Target, a protein from Alphaproteobacteria or possibly one domain of it: MKISYFALLRDATRKHSEVWERPAPTLRVLMDDLAAEYGANFARWVMKNGELAGYAIILVNGKDVRGLQGLDTPLAADSDVFIFPPLAGG

Starting antibody Fv: VH: QVQLVQSGAEVKKPGSSVKVSCKASGGTDYVAAVSWVRQAPGQGLEYLGWILTEFGYPKYNEKFKGRVTITADKSTSTAYMELSSLRSEDTAVYYCAREEFPDDDGEDGDYWGQGTMVTVSS VL: DVVMTQSPLSLPVTLGQPASISCRSSQSLLSENGVLLFYWFQQRPGQSPRRLIYKGSERDSGVPDRFSGSGSGTDFTLKISRVEAEDVGVYYCMQYKYGPSTFGQGTKLEIK

Computed backbone of the complex, before any changes:
Amino acid sequence: MKISYFALLRDATRKHSEVWERPAPTLRVLMDDLAAEYGANFARWVMKNGELAGYAIILVNGKDVRGLQGLDTPLAADSDVFIFPPLAGG
Amino acid sequence: QVQLVQSGAEVKKPGSSVKVSCKASGGTDYVAAVSWVRQAPGQGLEYLGWILTEFGYPKYNEKFKGRVTITADKSTSTAYMELSSLRSEDTAVYYCAREEFPDDDGEDGDYWGQGTMVTVSS
Amino acid sequence: DVVMTQSPLSLPVTLGQPASISCRSSQSLLSENGVLLFYWFQQRPGQSPRRLIYKGSERDSGVPDRFSGSGSGTDFTLKISRVEAEDVGVYYCMQYKYGPSTFGQGTKLEIK
């Protein structure tokens, strides 16, 4: 799958995007694997107490996961994942 | 770069709607957030909301609950803000602001439109 | 909504002298990563706002080094080491940790 990082997450990952080849059947598995890869500096932007941080925005194939199944949102090998930390304006 | 050009000034009656446009020029294929901010005469700044233009994903200030609609047209690189049920308190300059997120090592950009005066009077 | 309170609201300054603008938030703006989710904006007379400082202390592109920002979780300061004529305008602090993003009332900087 392709993962795109924006704003402050680019500092945490040192990447604009990457191809993530490890299977992740749900967003929860992907978030756990990314937290293991990039550590607390990444995880603290997107996760809080095992849930998505209230201000974090994750889009799967252009749709906000909070309008889908949240962390239980299914992912496929061709999924397009966009991750934003807090953004100004909202 | 990027320049933001907003639609012209408008005079509206209470109870009507206004739709302000914000057109970006100068290479706009990047993922971007466009925010809408207003400034009443002699007053400070207030956010109305924003949109991730690539995805059509808007977020709103709940103060404007049900009165504001923010949209984007990728084919024309234009964002829109529509404010309905206008009141005299809505008299303000309305600004768009664009934050771009380049795919390369380029810096994130912050760009502002020139503002659109909206006057609500009988 | 998070309330942002600026002080002073009006700041007359002699050319070449320092200026200092304070902003206080009703809630901590410090992220768990130690980043301040906080901006300073400048609005020159008759112009659109312009971002000056992000993360509480980092200058935006093209901002002169006479501008500096500092702060803790609730208390923030914008300093201008030597005020120039082009610095006339209104300065706004803004938070974006909590939706909706909110601005301070503005500080009008004028030359005496």

The site spanned a hydrophobic strand surface (F6, I57, L59, F82, F84), helical residues including L8, R10, D11, R44 and W45, and the C-terminal tail from P86 to G90. Antibody residues carry the prefix H: (heavy) or L: (light) and are numbered sequentially along each chain; target residues have no prefix. All structures and effects on binding were computed rather than measured.

## Candidate 1: CDR-L1

The starting Fv, the initial working design, received N to D at position L:33. The asparagine had hydrogen-bonded to the N41 backbone and rested against R44 and W45. Predicted affinity was lower, and the substitution was dropped. No reliable pose emerged, but aspartate may have failed to replace the amide as a hydrogen-bond donor.

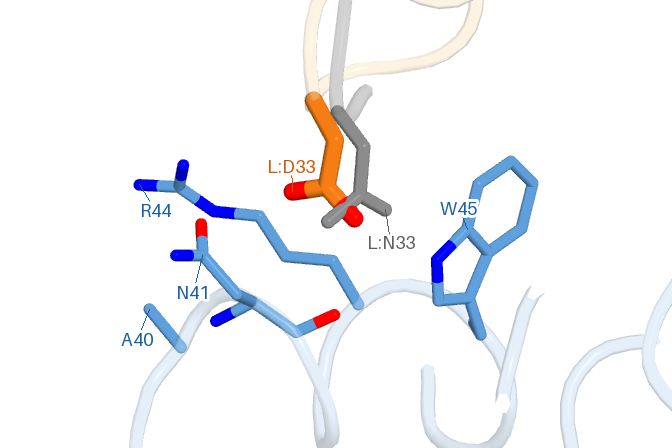
N to D at L:33, overlaid on the earlier pose, with the old side chain gray, the new one orange and target residues A40, N41, R44 and W45 blue. Only one of the repeated predictions is pictured each time, with dashes for its possible hydrogen bonds; the description keeps to bonds found in a majority of the models.

## Candidate 2: CDR-H3 and CDR-L2

D to S at position H:103 was paired with K to F at position L:55. The aspartate had made a backbone hydrogen bond with H16, while the lysine touched L8 and formed a salt bridge with D11. The calculation strongly disfavored the pair. The binding geometry was uncertain, though phenylalanine could not have preserved the salt bridge, a plausible cost.

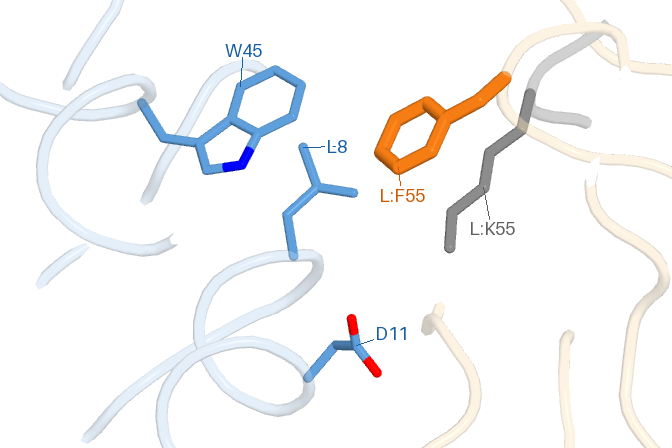
K to F at L:55, with L8, D11 and W45.

## Candidate 3: CDR-H2 and CDR-H3

This candidate combined F to Y at position H:55 with P to W at position H:102. H:F55 had contacted L59, G62, F82 and F84, and the proline backbone had hydrogen-bonded to R10 and H16. Together they were predicted to impair binding. Without a dependable structure, either a hydroxyl on the hydrophobic patch or a reshaped loop remained a possible cause.

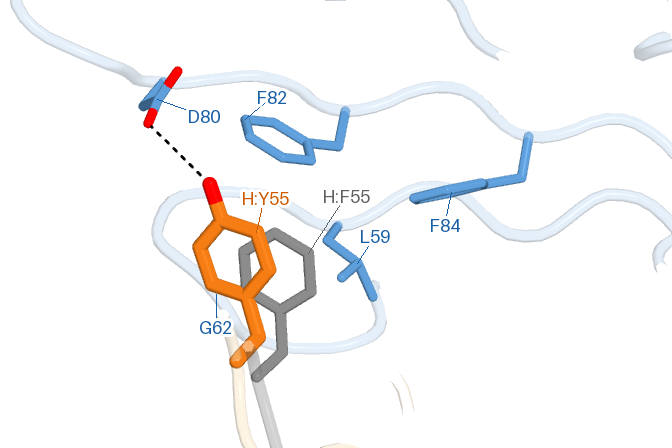
F to Y at H:55, near L59, G62, F82 and F84.

## Candidate 4: CDR-H1 and CDR-H2

T to S at position H:28 accompanied Y to T at position H:57. Only the tyrosine had consistently engaged the target, touching I57 and hydrogen-bonding to D64. Predicted affinity was essentially unchanged, and the working design stayed. Neither new residue held a contact, but H:Y30 gained interactions with S4 and F6, and H:V31 with F82, perhaps offsetting the lost ring.

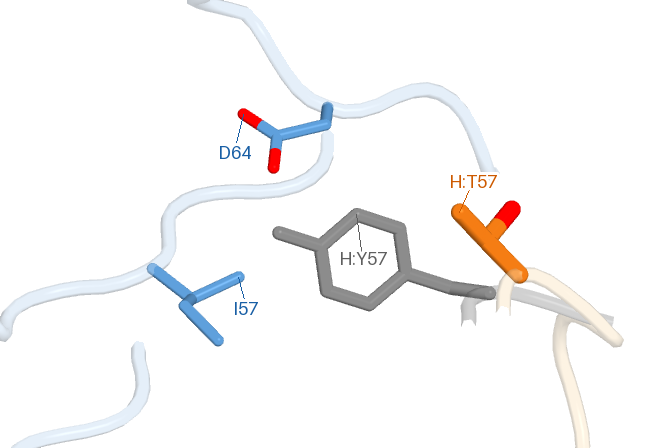
Y to T at H:57, with I57 and D64.

## Candidate 5: CDR-H2

Y to R at position H:57 replaced the same ring beside I57 and D64. The calculation disfavored it. The complex could not be placed reliably, so it was unclear why arginine fared poorly beside a potential acidic partner.

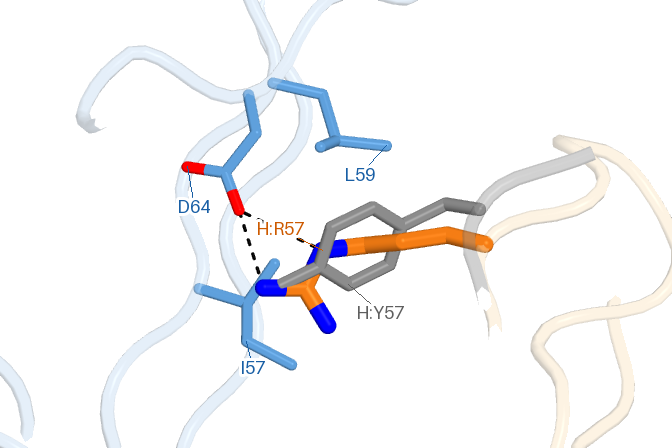
Y to R at H:57, near I57, L59 and D64.

## Candidate 6: CDR-H3 and CDR-L1

D to S at position H:108 replaced the salt-bridge partner of R10, and S to T at position L:31 altered a neighbor of W45. Predicted affinity was much lower. The pose was unresolved; lost charge pairing, crowding by the added methyl group, or both could have been responsible.

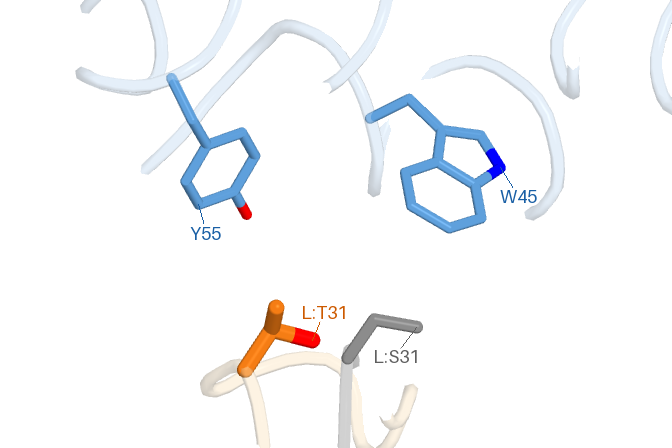
S to T at L:31, with W45 and Y55.

## Candidate 7: CDR-H3

D to R at position H:103 reversed the charge of a residue linked to H16 by a backbone hydrogen bond. The calculation was indifferent, and the substitution was not kept. Arginine lay against F82 instead. The acid thus seemed dispensable, which pointed toward L:55 as the larger problem in candidate 2 without proving it.

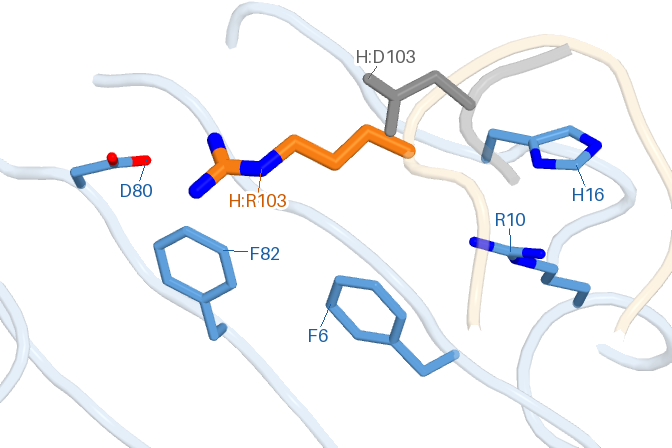
D to R at H:103, near F6, R10, H16 and F82.

## Candidate 8: CDR-L1

V to Y at position L:35 came with L to Y at position L:37. Both original residues had leaned on W45, and the leucine also on P86. The pair was predicted to impair binding severely. No trustworthy pose was obtained, but two aromatic rings may have overfilled the space around W45.

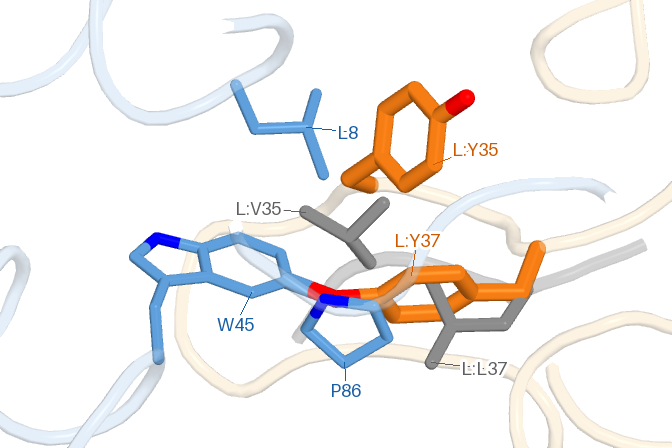
V to Y at L:35 and L to Y at L:37, with L8, W45 and P86.

## Candidate 9: CDR-H2 and CDR-L3

The substitutions were W to S at position H:50 and Y to M at position L:96. The tryptophan had contacted I57, L87, G89 and G90, and the tyrosine P86, L87 and A88. This combination was heavily disfavored by the calculation. Its geometry remained uncertain, although removing both rings probably left the target's tail poorly supported.

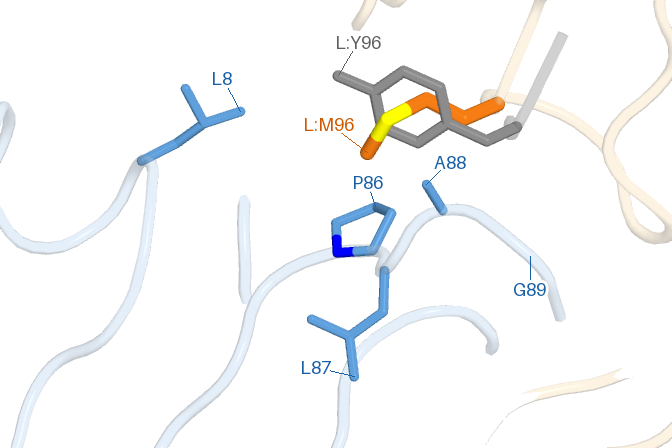
Y to M at L:96, near L8 and P86 through G89.

## Candidate 10: CDR-H3

D to E at position H:110 lengthened a side chain with no persistent target contact. Predicted affinity stayed about level, and aspartate was retained. Glutamate likewise did not engage the target, consistent with a neutral exchange of acids.

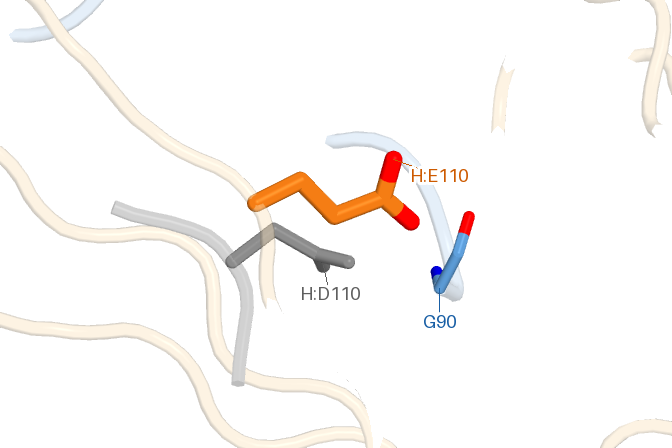
D to E at H:110, with G90.

## Candidate 11: CDR-H1 and CDR-H2

S to D at position H:35 was combined with L to P at position H:52. The serine had grazed A88 and G89, and the leucine had rested on F84. Much lower affinity was predicted, with no well-defined pose. A partly buried charge or a proline-distorted loop could have explained this.

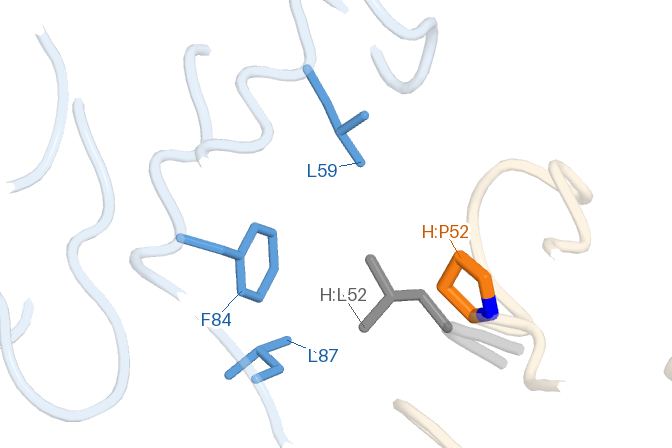
L to P at H:52, overlaid on the earlier pose, with L59, F84 and L87.

## Candidate 12: CDR-L1

E to D at position L:32 shortened an acid lying against R44. It was predicted to leave binding about the same and was not adopted. Aspartate kept that contact and added a salt bridge with K48, whose benefit may have been offset by the cost of shedding water.

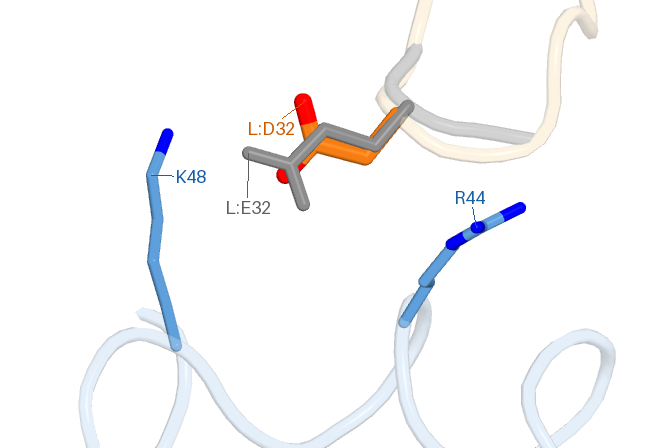
E to D at L:32, with R44 and K48.

## Candidate 13: CDR-H2

W to T at position H:50 and L to F at position H:52 replaced, respectively, the ring against I57 and the tail, and the leucine against F84. The calculation disfavored them by a wide margin. No reliable complex was available to interpret, but the shared loss of H:W50 suggested a common cause with candidate 9.

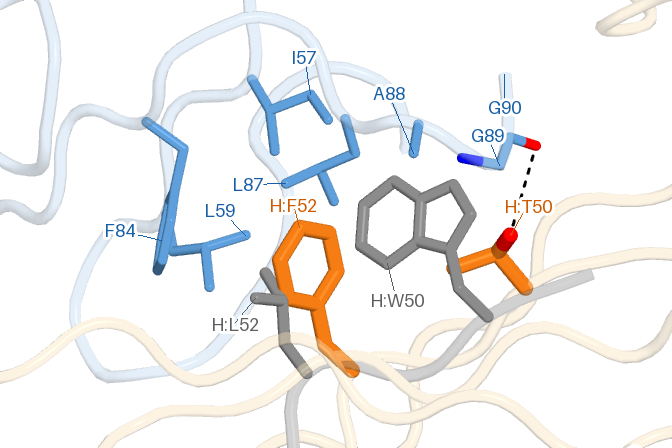
W to T at H:50 and L to F at H:52, near I57, F84 and L87 through G90.

## Candidate 14: CDR-H2 and CDR-L1

Y to F at position H:57 was paired with Y to W at position L:39. The first tyrosine had touched I57 and hydrogen-bonded to D64; the second had contacted A88. Predicted affinity was higher, and this became the working design.

H:F57 still met I57 and D64, without the hydrogen bond, and L:W39 still met A88. Elsewhere, H:Y30 gained a hydrogen bond to S4 and contact with F6, and H:W50 hydrogen-bonded to the G90 backbone. The larger ring may have seated the tail better, but neither substitution was tested alone.

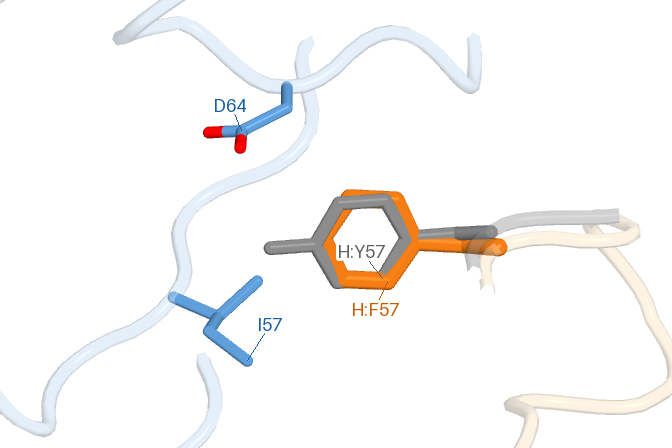
Y to F at H:57, with I57 and D64.

## Candidate 15: CDR-H3 and CDR-L3

The new working design received D to Y at position H:104 and S to G at position L:101. The aspartate had formed a backbone hydrogen bond with H16, and the serine had hydrogen-bonded to the backbones of G89 and G90. Binding was predicted to be greatly impaired. H:Y104 preserved its bond, whereas L:G101 released the tail and H:Y30 lost its contacts. This implicated the missing serine hydroxyl, without excluding an effect of the tyrosine.

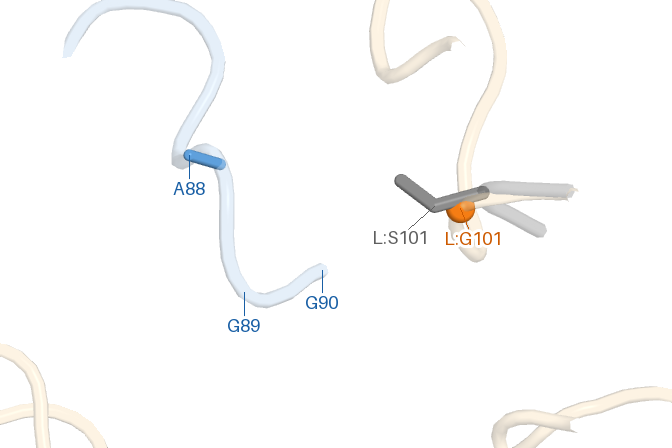
S to G at L:101, with A88, G89 and G90.

## Candidate 16: CDR-H1 and CDR-H2

V to W at position H:31 accompanied F to M at position H:55. The valine had touched F6 and F84, and the phenylalanine L59, G62 and F82. Predicted affinity was far lower. The pose was indeterminate, but added bulk at one position and a missing ring at the other may have spoiled the fit to the strands.

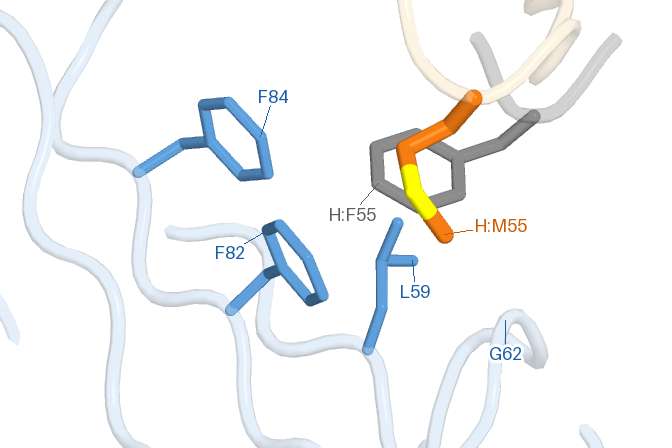
F to M at H:55, near L59, G62, F82 and F84.

## Candidate 17: CDR-H3

D to Y at position H:110 replaced an acid that still had no lasting target contact. The substitution was predicted to improve binding and was carried forward. Tyrosine only brushed A88. L:V35 gained contact with L8, while H:Y30 lost S4 and F6 and H:P102 lost its bond to H16. These contacts did not clearly explain the gain; since glutamate had been neutral, removing charge or adding a ring near the tail may have helped.

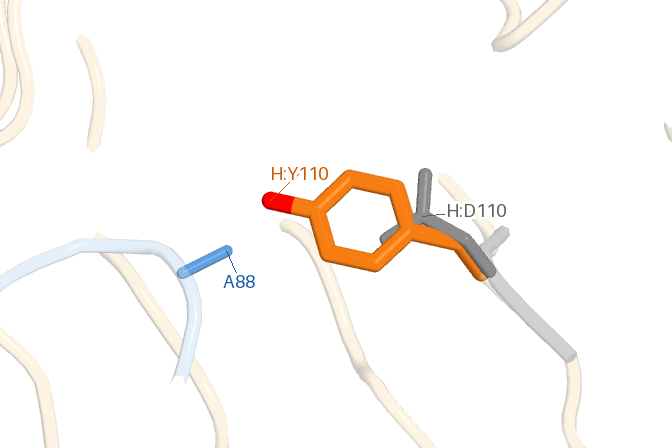
D to Y at H:110, with A88.

## Final design

Candidate 17, carrying H:F57, H:Y110 and L:W39, was the best overall. Its predicted affinity was much higher than that of the starting Fv, and its interface was modelled with moderate confidence.

Final sequence: VH: QVQLVQSGAEVKKPGSSVKVSCKASGGTDYVAAVSWVRQAPGQGLEYLGWILTEFGFPKYNEKFKGRVTITADKSTSTAYMELSSLRSEDTAVYYCAREEFPDDDGEDGYYWGQGTMVTVSS VL: DVVMTQSPLSLPVTLGQPASISCRSSQSLLSENGVLLFWWFQQRPGQSPRRLIYKGSERDSGVPDRFSGSGSGTDFTLKISRVEAEDVGVYYCMQYKYGPSTFGQGTKLEIK

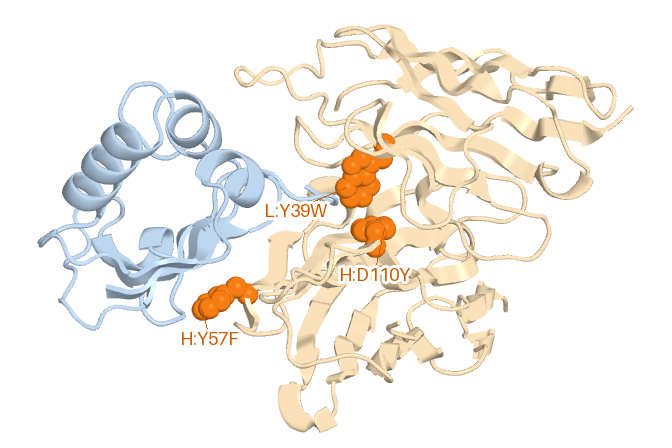
The final complex, with the target pale blue, the antibody pale orange and the substituted side chains as orange spheres.

The predictions favored a binder that enclosed the target's tail with aromatic residues (H:W50, L:W39, L:Y96 and, peripherally, H:Y110) and hydrogen-bonded to its backbone through L:S101. Hydrophobic H:V31, H:L52, H:F55 and H:F101 covered the strands, compact L:S31, L:N33, L:V35 and L:L37 surrounded W45, and H:D108 and L:K55 complemented the charges of R10 and D11. Most of these preferences were inferred from contacts and paired substitutions. H:103 tolerated arginine and L:32 aspartate, while H:57 did not appear to need its hydroxyl.

The calculations argued against arginine at H:57 and aspartate at L:33, and against combinations that enlarged the side chains around W45, reshaped the hydrophobic contacts with the strands, removed either salt bridge, or stripped rings or hydrogen bonds from around the tail.